Engineer: The target is ribosome-associated translation inhibitor RaiA from Moritella: MTFEITSKEIKVTAPMREKLAMKYAKLERFNIPMINPHVTITKDKNCIKKLEASIHLPQGQLLAVSEGEDLYAAITILGQKLERQLNKYSDKHAAHSSGKEQCRAGVISGEELPDEKVSDDELEVAEY

The starting antibody Fv, numbered sequentially along each chain, is: VH: QVQLVQSGAEVKKPGSSVKVSCKASGYTLKSHPLEWVRQAPGQGLEWMGIINQNTGRSDYNQRFKGRVTITADESTSTAYMELSSLRSEDTAVYYCARIAIPRTPVFDLWGQGTLVTVSS VL: DIVMTQTPLSLSVTPGQPASISCRSSQSLLDINGNSYLHWYLQKPGQSPQLLIYEASNRFSGVPDRFSGSGSGTDFTLKISRVEAEDVGVYYCMQDEDVPWTFGQGTKLEIK

The predicted pose of the binder on its target:
């Protein structure tokens, strides 16, 4: 399974589908059910491509946007934005569901605490 | 006590199939994605695929598309990798490996490996 | 597929001396936050691989501080400040920027 793609003015080619499928496969590593994964592709008068992703999660949703002249570069950035949001979602929900493991955190995984360098336009997503 | 224990070595003929098991203990199998990596004798590591137990979805390295099936049985805490239409170049040690969650999707736990020898 | 190229493929080091292993990717592994999708594993003789360094420079839990990673984009380095006998094995870099995940060819570290 991968993203359902809607495109208004750009033909969705097999290479484009494959690139998006590779980004979706990377998100599956987070072990979170993803519902109705969707990407909308539009192009403005200046040939700037805009990709908008929407994914529903059990207790939230992901909304990410990327833009650029190079469609494949925009797909890469979109994937990275979605991955960052999933990291944040997963960290929050793992803490809620296994708080005792956090209390054993004298043994840490070696990962730093979450640093949120996420811009406002990326995280104005409603989360339940 | 967190560990992944794989099934024992197997000798197979070309054209047959092999199914390697990987039993998780000390943690809930579905709480971490499980991936499979192989290593041919004297060669490096090659990623085969992943299973996400929460969705039941699997993704495979295109090199193995059509020949590899990765499954899991939560009730026995065991994942499986089946490789069909075996060839001599499939002779390798097969590893299952767990993805660390939530922060970094890296392999933080590996099974001991299962040698599969394909010979006539 | 992203090709990962390691140099050297074999390294013989006198105990107590430093060692350095390079890894180059065919594509940038840098994300928009400045982190890198590059990891280092060690496979000791007769053992499964074990994680050493994740995201180019972060030591995994329990890894001695004589191991350090550096680099960004396409060029990465693993350094061992003082090689010990227990460091013998094959070192692999690995990327997870794009599927399929790929490994370098490995660098065999030997003592002497």

Analyst: Every structure and outcome here is a model's prediction, and none has been checked by experiment.

Engineer: The first step is heavy Arg103→His in CDR-H3, where the arginine only grazes target Asn87. What happens?

Analyst: Predicted binding is about the same, so the starting design remains the running best. The histidine hydrogen-bonds to target Asp91, but that brings no clear advantage.

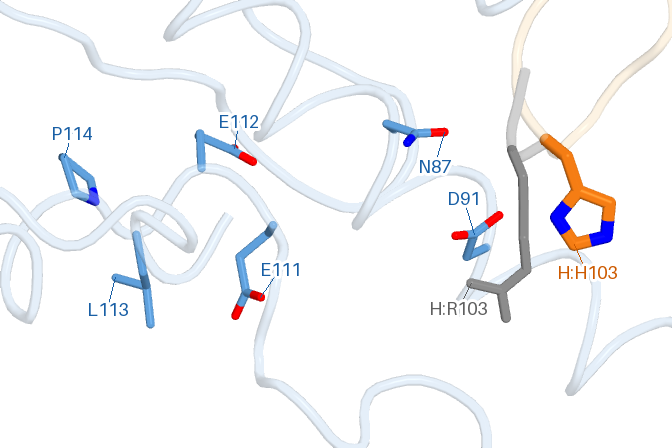
Heavy Arg103→His is shown with the old side chain gray, the new one orange and target residues, including Asn87 and Asp91, blue. These views use one predicted model apiece and draw its polar contacts as dashes; the text goes by what most predictions agree on, which may be fewer bonds.

Engineer: Light Asp31 in CDR-L1 rests against target Gln80. What about Asp31→Asn?

Analyst: It is predicted to strengthen binding and joins the running best. The asparagine only brushes target Gln80, so contacts don't explain the gain. Removing the negative charge may help.

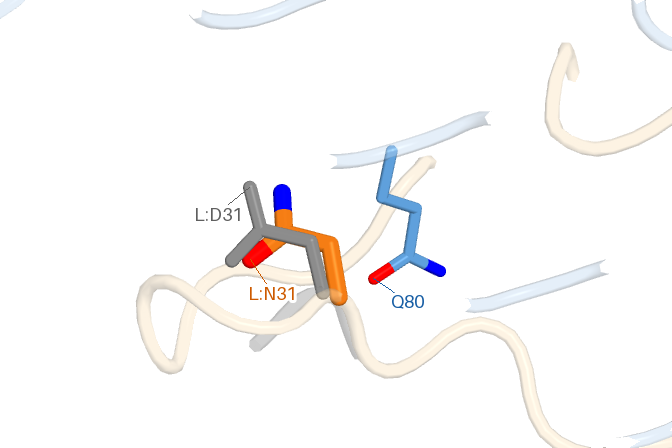
Light Asp31→Asn appears beside target Gln80.

Engineer: Heavy Phe107 in CDR-H3 just reaches target Arg29. How does Phe107→Tyr fare?

Analyst: Binding is predicted to hold steady, and phenylalanine stays. The tyrosine is equally peripheral to target Arg29, its hydroxyl apparently finding no target partner.

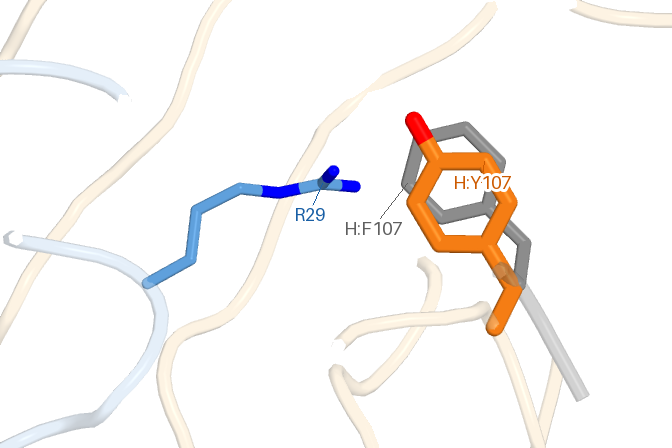
Heavy Phe107→Tyr is drawn with target Arg29.

Engineer: Next come heavy Glu35→Tyr and heavy Arg103→Val together. The glutamate, in CDR-H1, forms a salt bridge with target Arg29, while the arginine grazes target Asn87.

Analyst: The pair is predicted to weaken binding and is dropped. The tyrosine makes no lasting target contact, and the valine still grazes target Asn87. The antibody shifts, and target Arg29 loses both that salt bridge and its hydrogen bond to the heavy Pro105 backbone. Removing the arginine's charge partner is the likely cause, though neither edit is isolated.

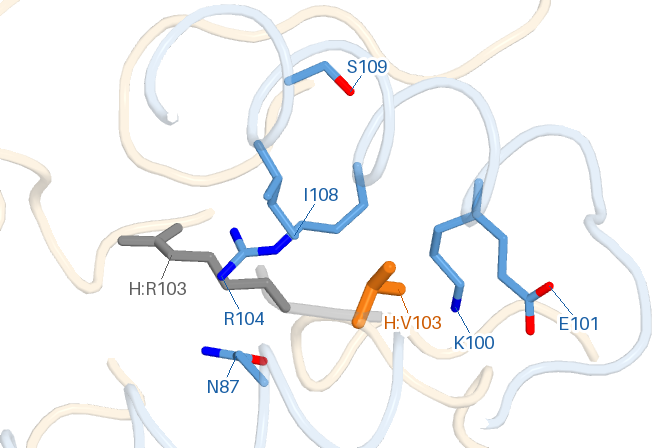
Heavy Arg103→Val is shown with target residues including Asn87.

Engineer: Heavy Arg57 in CDR-H2 lies against target Met1, hydrogen-bonds to its backbone and forms a salt bridge with target Glu28. And Arg57→His?

Analyst: Little change in binding is predicted, so arginine stays. Histidine keeps the contacts with target Met1, and both touches and hydrogen-bonds to target Glu28, which may compensate for the salt bridge.

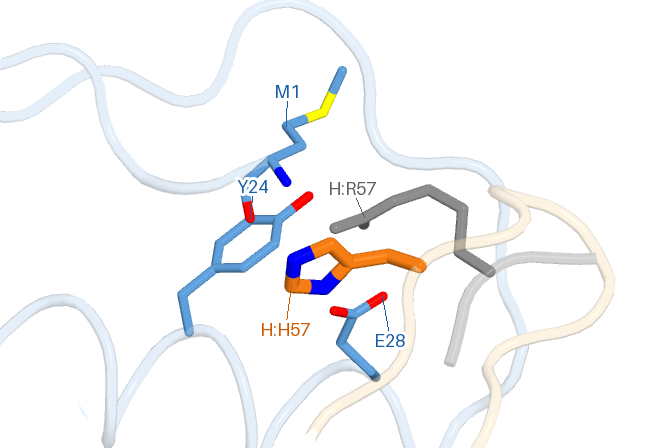
Heavy Arg57→His appears with target Met1, Tyr24 and Glu28.

Engineer: What about heavy Ile50→Met with heavy Asn54→Asp, both in CDR-H2? The isoleucine leans on target Arg29. The asparagine touches target Asn31 and Pro33 and hydrogen-bonds to the former's backbone.

Analyst: Together they are predicted to weaken binding, and neither is kept. The binding position shifts. Methionine still meets target Arg29, but aspartate retains only packing against target Asn31. Unlike asparagine, it cannot donate a hydrogen bond to a backbone carbonyl, which may matter, although the methionine could also contribute.

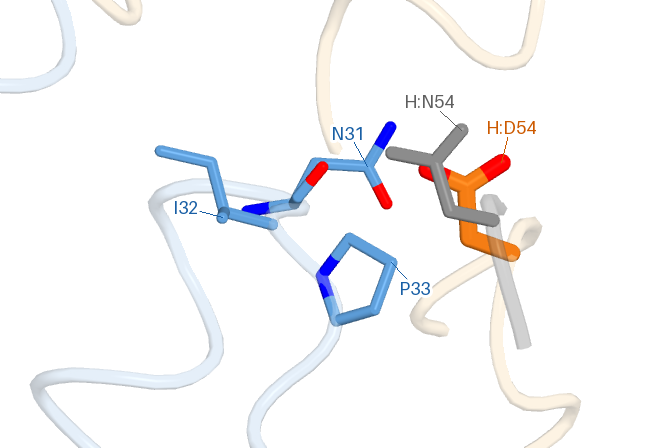
Heavy Asn54→Asp is drawn with target Asn31, Ile32 and Pro33.

Engineer: Heavy Thr104 in CDR-H3 has no consistent contact with the target. Does Thr104→Leu change anything?

Analyst: Predicted binding is essentially unchanged, and the running best stands. Leucine doesn't settle against the target either, so its extra hydrophobic surface probably goes unused.

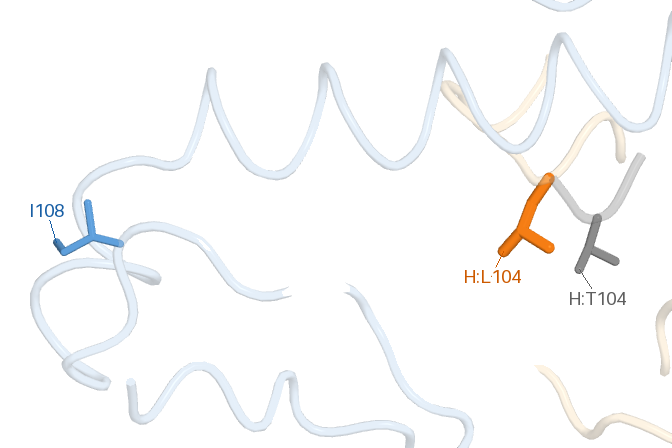
Heavy Thr104→Leu is shown with target Ile108.

Engineer: Light Ile32 in CDR-L1 nestles against target Ile77, Gln80, Lys81 and Arg84, with a backbone hydrogen bond to that glutamine. What does Ile32→Glu do?

Analyst: This edit is predicted to weaken binding, so isoleucine stays. Glutamate touches only target Gln80 and Lys81, and the backbone bond now comes from light Leu30. Despite its positive charges, this stretch of helix seems to prefer a hydrophobic partner, plausibly because lysine and arginine also have long nonpolar stems.

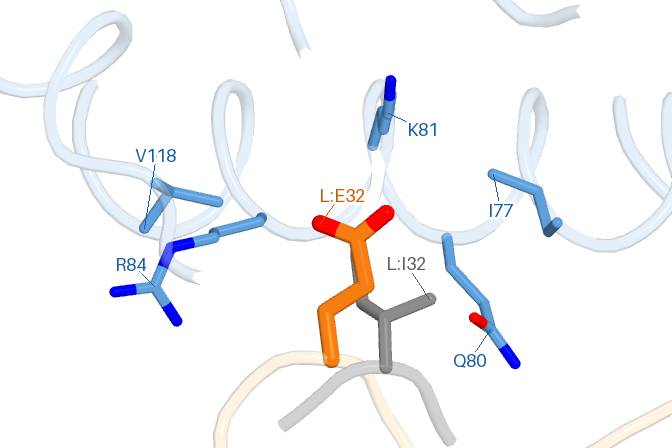
Light Ile32→Glu appears with target residues including Ile77, Gln80, Lys81 and Arg84.

Engineer: Its neighbor, light Asn33, hydrogen-bonds to target Arg84. How about Asn33→Tyr?

Analyst: Tyrosine is predicted to strengthen binding and enters the running best. It lies against target Lys81 and Arg84, while light Ile32 gives up its contact with that arginine. A broad ring on those long side chains probably outweighs the lost hydrogen bond.

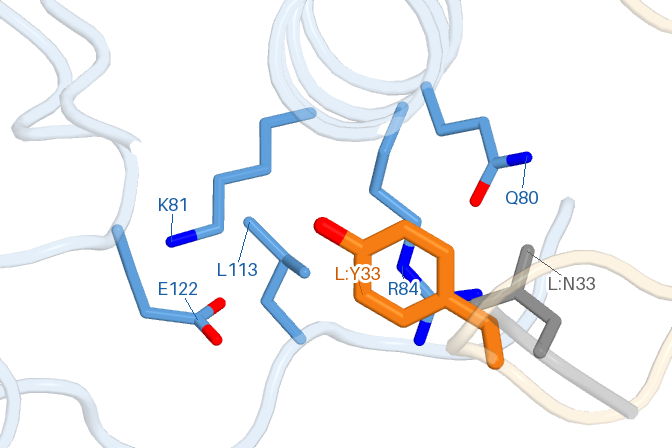
Light Asn33→Tyr is drawn with target residues including Gln80, Lys81 and Arg84.

Engineer: In this running best, heavy Asn54 only skims target Asn31 and Pro33. What follows from Asn54→Lys?

Analyst: No real difference in binding is predicted, and asparagine remains. Lysine sits more fully against both residues, but restraining its flexible chain may offset that.

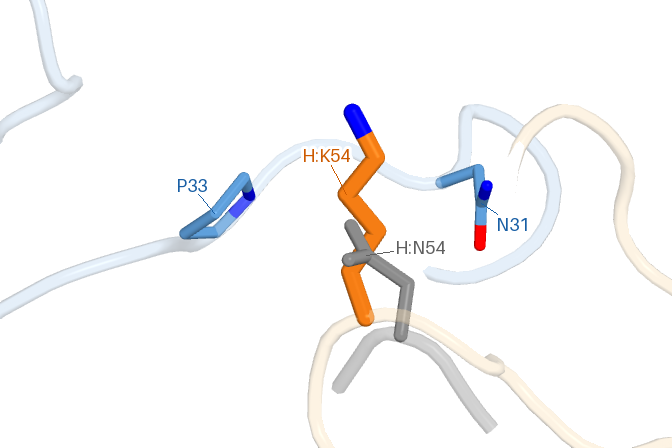
Heavy Asn54→Lys is shown beside target Asn31 and Pro33.

Engineer: Heavy Ile99 in CDR-H3 makes glancing contact with target Arg29. And Ile99→Val?

Analyst: That leaves predicted binding about level and isn't carried forward. Valine makes the same faint contact, suggesting the missing carbon contributes little.

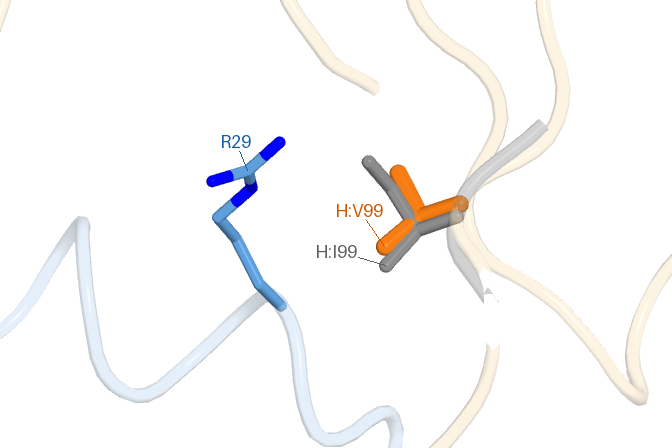
Heavy Ile99→Val appears with target Arg29.

Engineer: Heavy Gln53 in CDR-H2 has no stable target contact. What does Gln53→Thr give?

Analyst: It is predicted to strengthen binding, making a new running best. Threonine engages target Asn31 through backbone and side-chain hydrogen bonds, and heavy Thr55 now meets target Pro33. The short side chain probably holds its hydroxyl at a suitable distance.

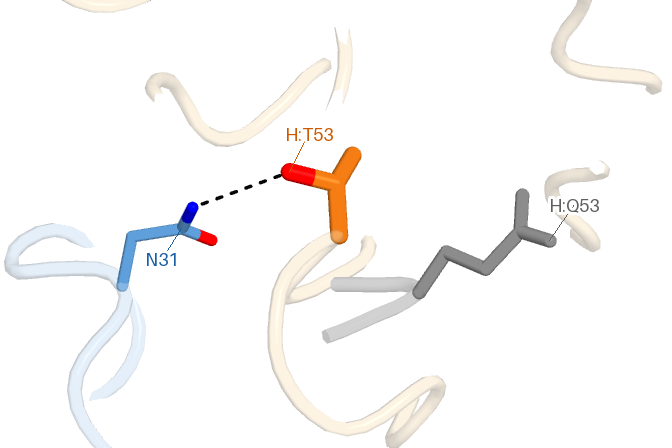
Heavy Gln53→Thr is drawn beside target Asn31.

Engineer: Now heavy Thr53→Leu comes with heavy Pro105→Ile. The threonine has those bonds to target Asn31. The proline, in CDR-H3, touches target Arg29 and Phe30, and its backbone hydrogen-bonds to that arginine.

Analyst: The combination is predicted to weaken binding and is set aside. Leucine only brushes target Asn31, and isoleucine hardly reaches target Arg29. Both positions lose their hydrogen bonds, so either edit could be responsible.

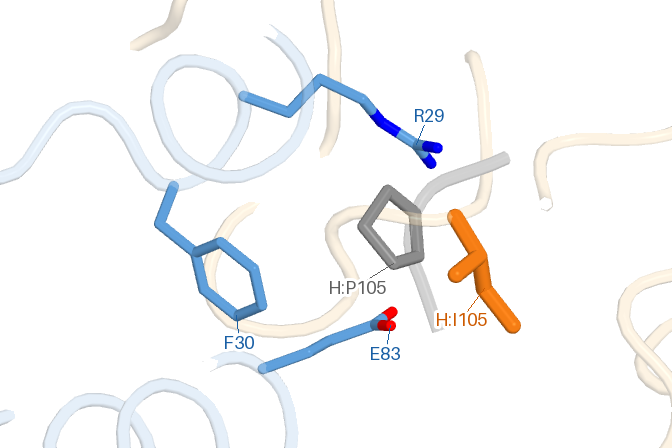
Heavy Pro105→Ile is shown with target Arg29, Phe30 and Glu83.

Engineer: Light Tyr33 currently rests on target Gln80 and Arg84. What happens with Tyr33→Asn?

Analyst: Reverting is predicted to weaken binding, so tyrosine stays. The hydrogen bond to target Arg84 returns, but the ring's packing disappears and light Asn31 slips off target Gln80. This again suggests that covering this patch matters more than that bond.

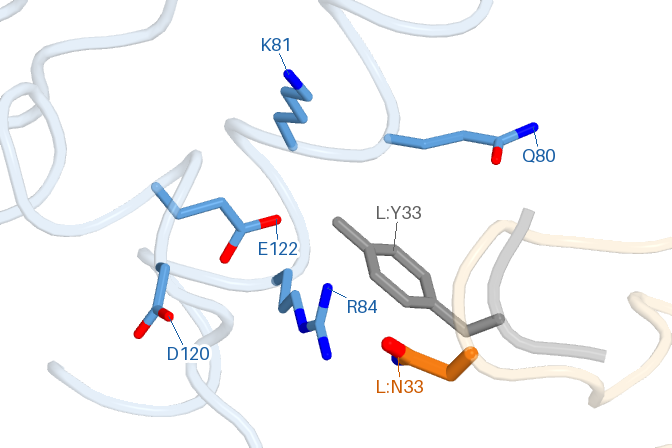
Light Tyr33→Asn appears with target residues including Gln80, Lys81 and Arg84.

Engineer: Heavy Pro33 in CDR-H1 sits against target Arg29 and Asn31. How does Pro33→Leu do?

Analyst: It is predicted to weaken binding and isn't kept. Leucine retains those contacts and reaches target Glu28, but heavy Thr53 loses its hydrogen bonds to target Asn31, which gains bonds to heavy Ser31 and Asn54. The added bulk may disturb a more favorable arrangement.

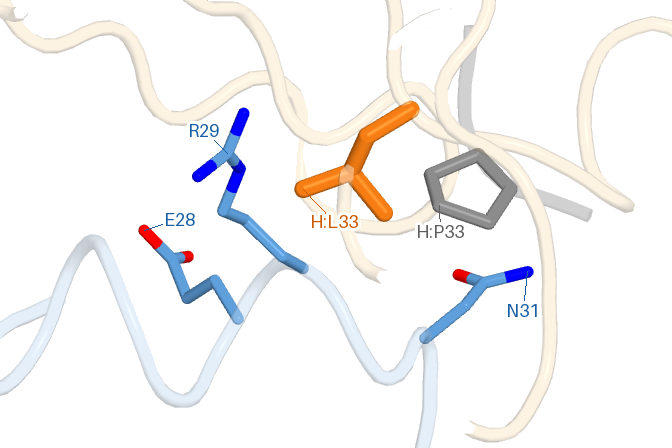
Heavy Pro33→Leu is drawn with target Glu28, Arg29 and Asn31.

Engineer: What about heavy Pro33→Ala with heavy Pro105→Leu? The first proline touches target Arg29 and Asn31. The second touches target Arg29 and Phe30, with its backbone bond to the arginine.

Analyst: This pair is predicted to strengthen binding, and both edits join the running best. The new residues preserve those contacts. Heavy Pro102 gains contact with target Ala94 and heavy Arg103 with target Asp91, while heavy Ile101 leaves target Phe30. Replacing rigid prolines may let the loops settle better, but neither edit can be credited alone.

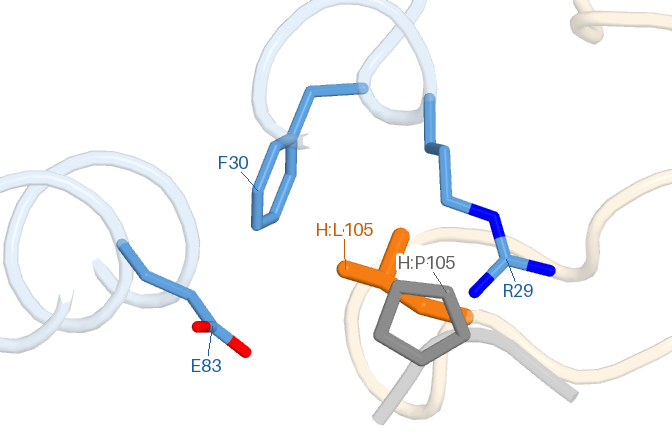
Heavy Pro105→Leu is shown with target Arg29, Phe30 and Glu83.

Engineer: Which design is best overall?

Analyst: The one carrying heavy Pro33→Ala, Gln53→Thr and Pro105→Leu with light Asp31→Asn and Asn33→Tyr. It is predicted to bind far more strongly than the start, and its interface is modelled with confidence.

Its sequence is: VH: QVQLVQSGAEVKKPGSSVKVSCKASGYTLKSHALEWVRQAPGQGLEWMGIINTNTGRSDYNQRFKGRVTITADESTSTAYMELSSLRSEDTAVYYCARIAIPRTLVFDLWGQGTLVTVSS VL: DIVMTQTPLSLSVTPGQPASISCRSSQSLLNIYGNSYLHWYLQKPGQSPQLLIYEASNRFSGVPDRFSGSGSGTDFTLKISRVEAEDVGVYYCMQDEDVPWTFGQGTKLEIK

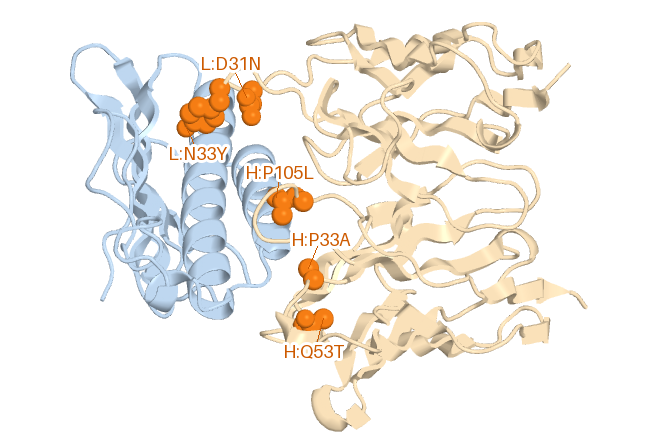
The whole final complex shows the target in pale blue and the binder in pale orange, with side chains that differ from the start as orange spheres.

Engineer: So what does this target want from a binder?

Analyst: The predictions favor acidic partners for its basic helix. Heavy Glu35 and light Asp96 pair with target Arg29, and light Asp98 with target Lys19 and Lys23, while the rings of light Tyr37 and Trp101 lie against target Lys26. Of these binder positions, only heavy 35 is edited, and only in a pair, so their roles rest mainly on the modelled structure.

Along target Ile77 to Arg84, the predictions favor neutral asparagine at light 31, hydrophobic isoleucine at light 32 and an aromatic ring at light 33. Around target Asn31, they favor compact hydrogen-bonding residues, especially heavy Thr53, with a small side chain at heavy 33. At heavy 105, they favor keeping the backbone bond to target Arg29 and the packing against target Phe30, as leucine does alongside heavy Ala33.

They argue against negative charge at light 31 or 32 and bulk at heavy 33. Paired edits also caution, less certainly, against losing heavy Glu35 or introducing heavy Met50, Leu53, Asp54 or Ile105. Edits at the fringe mostly leave predicted binding unchanged, and a new contact is no guarantee of improvement, particularly when it displaces a neighbor's hydrogen bonds.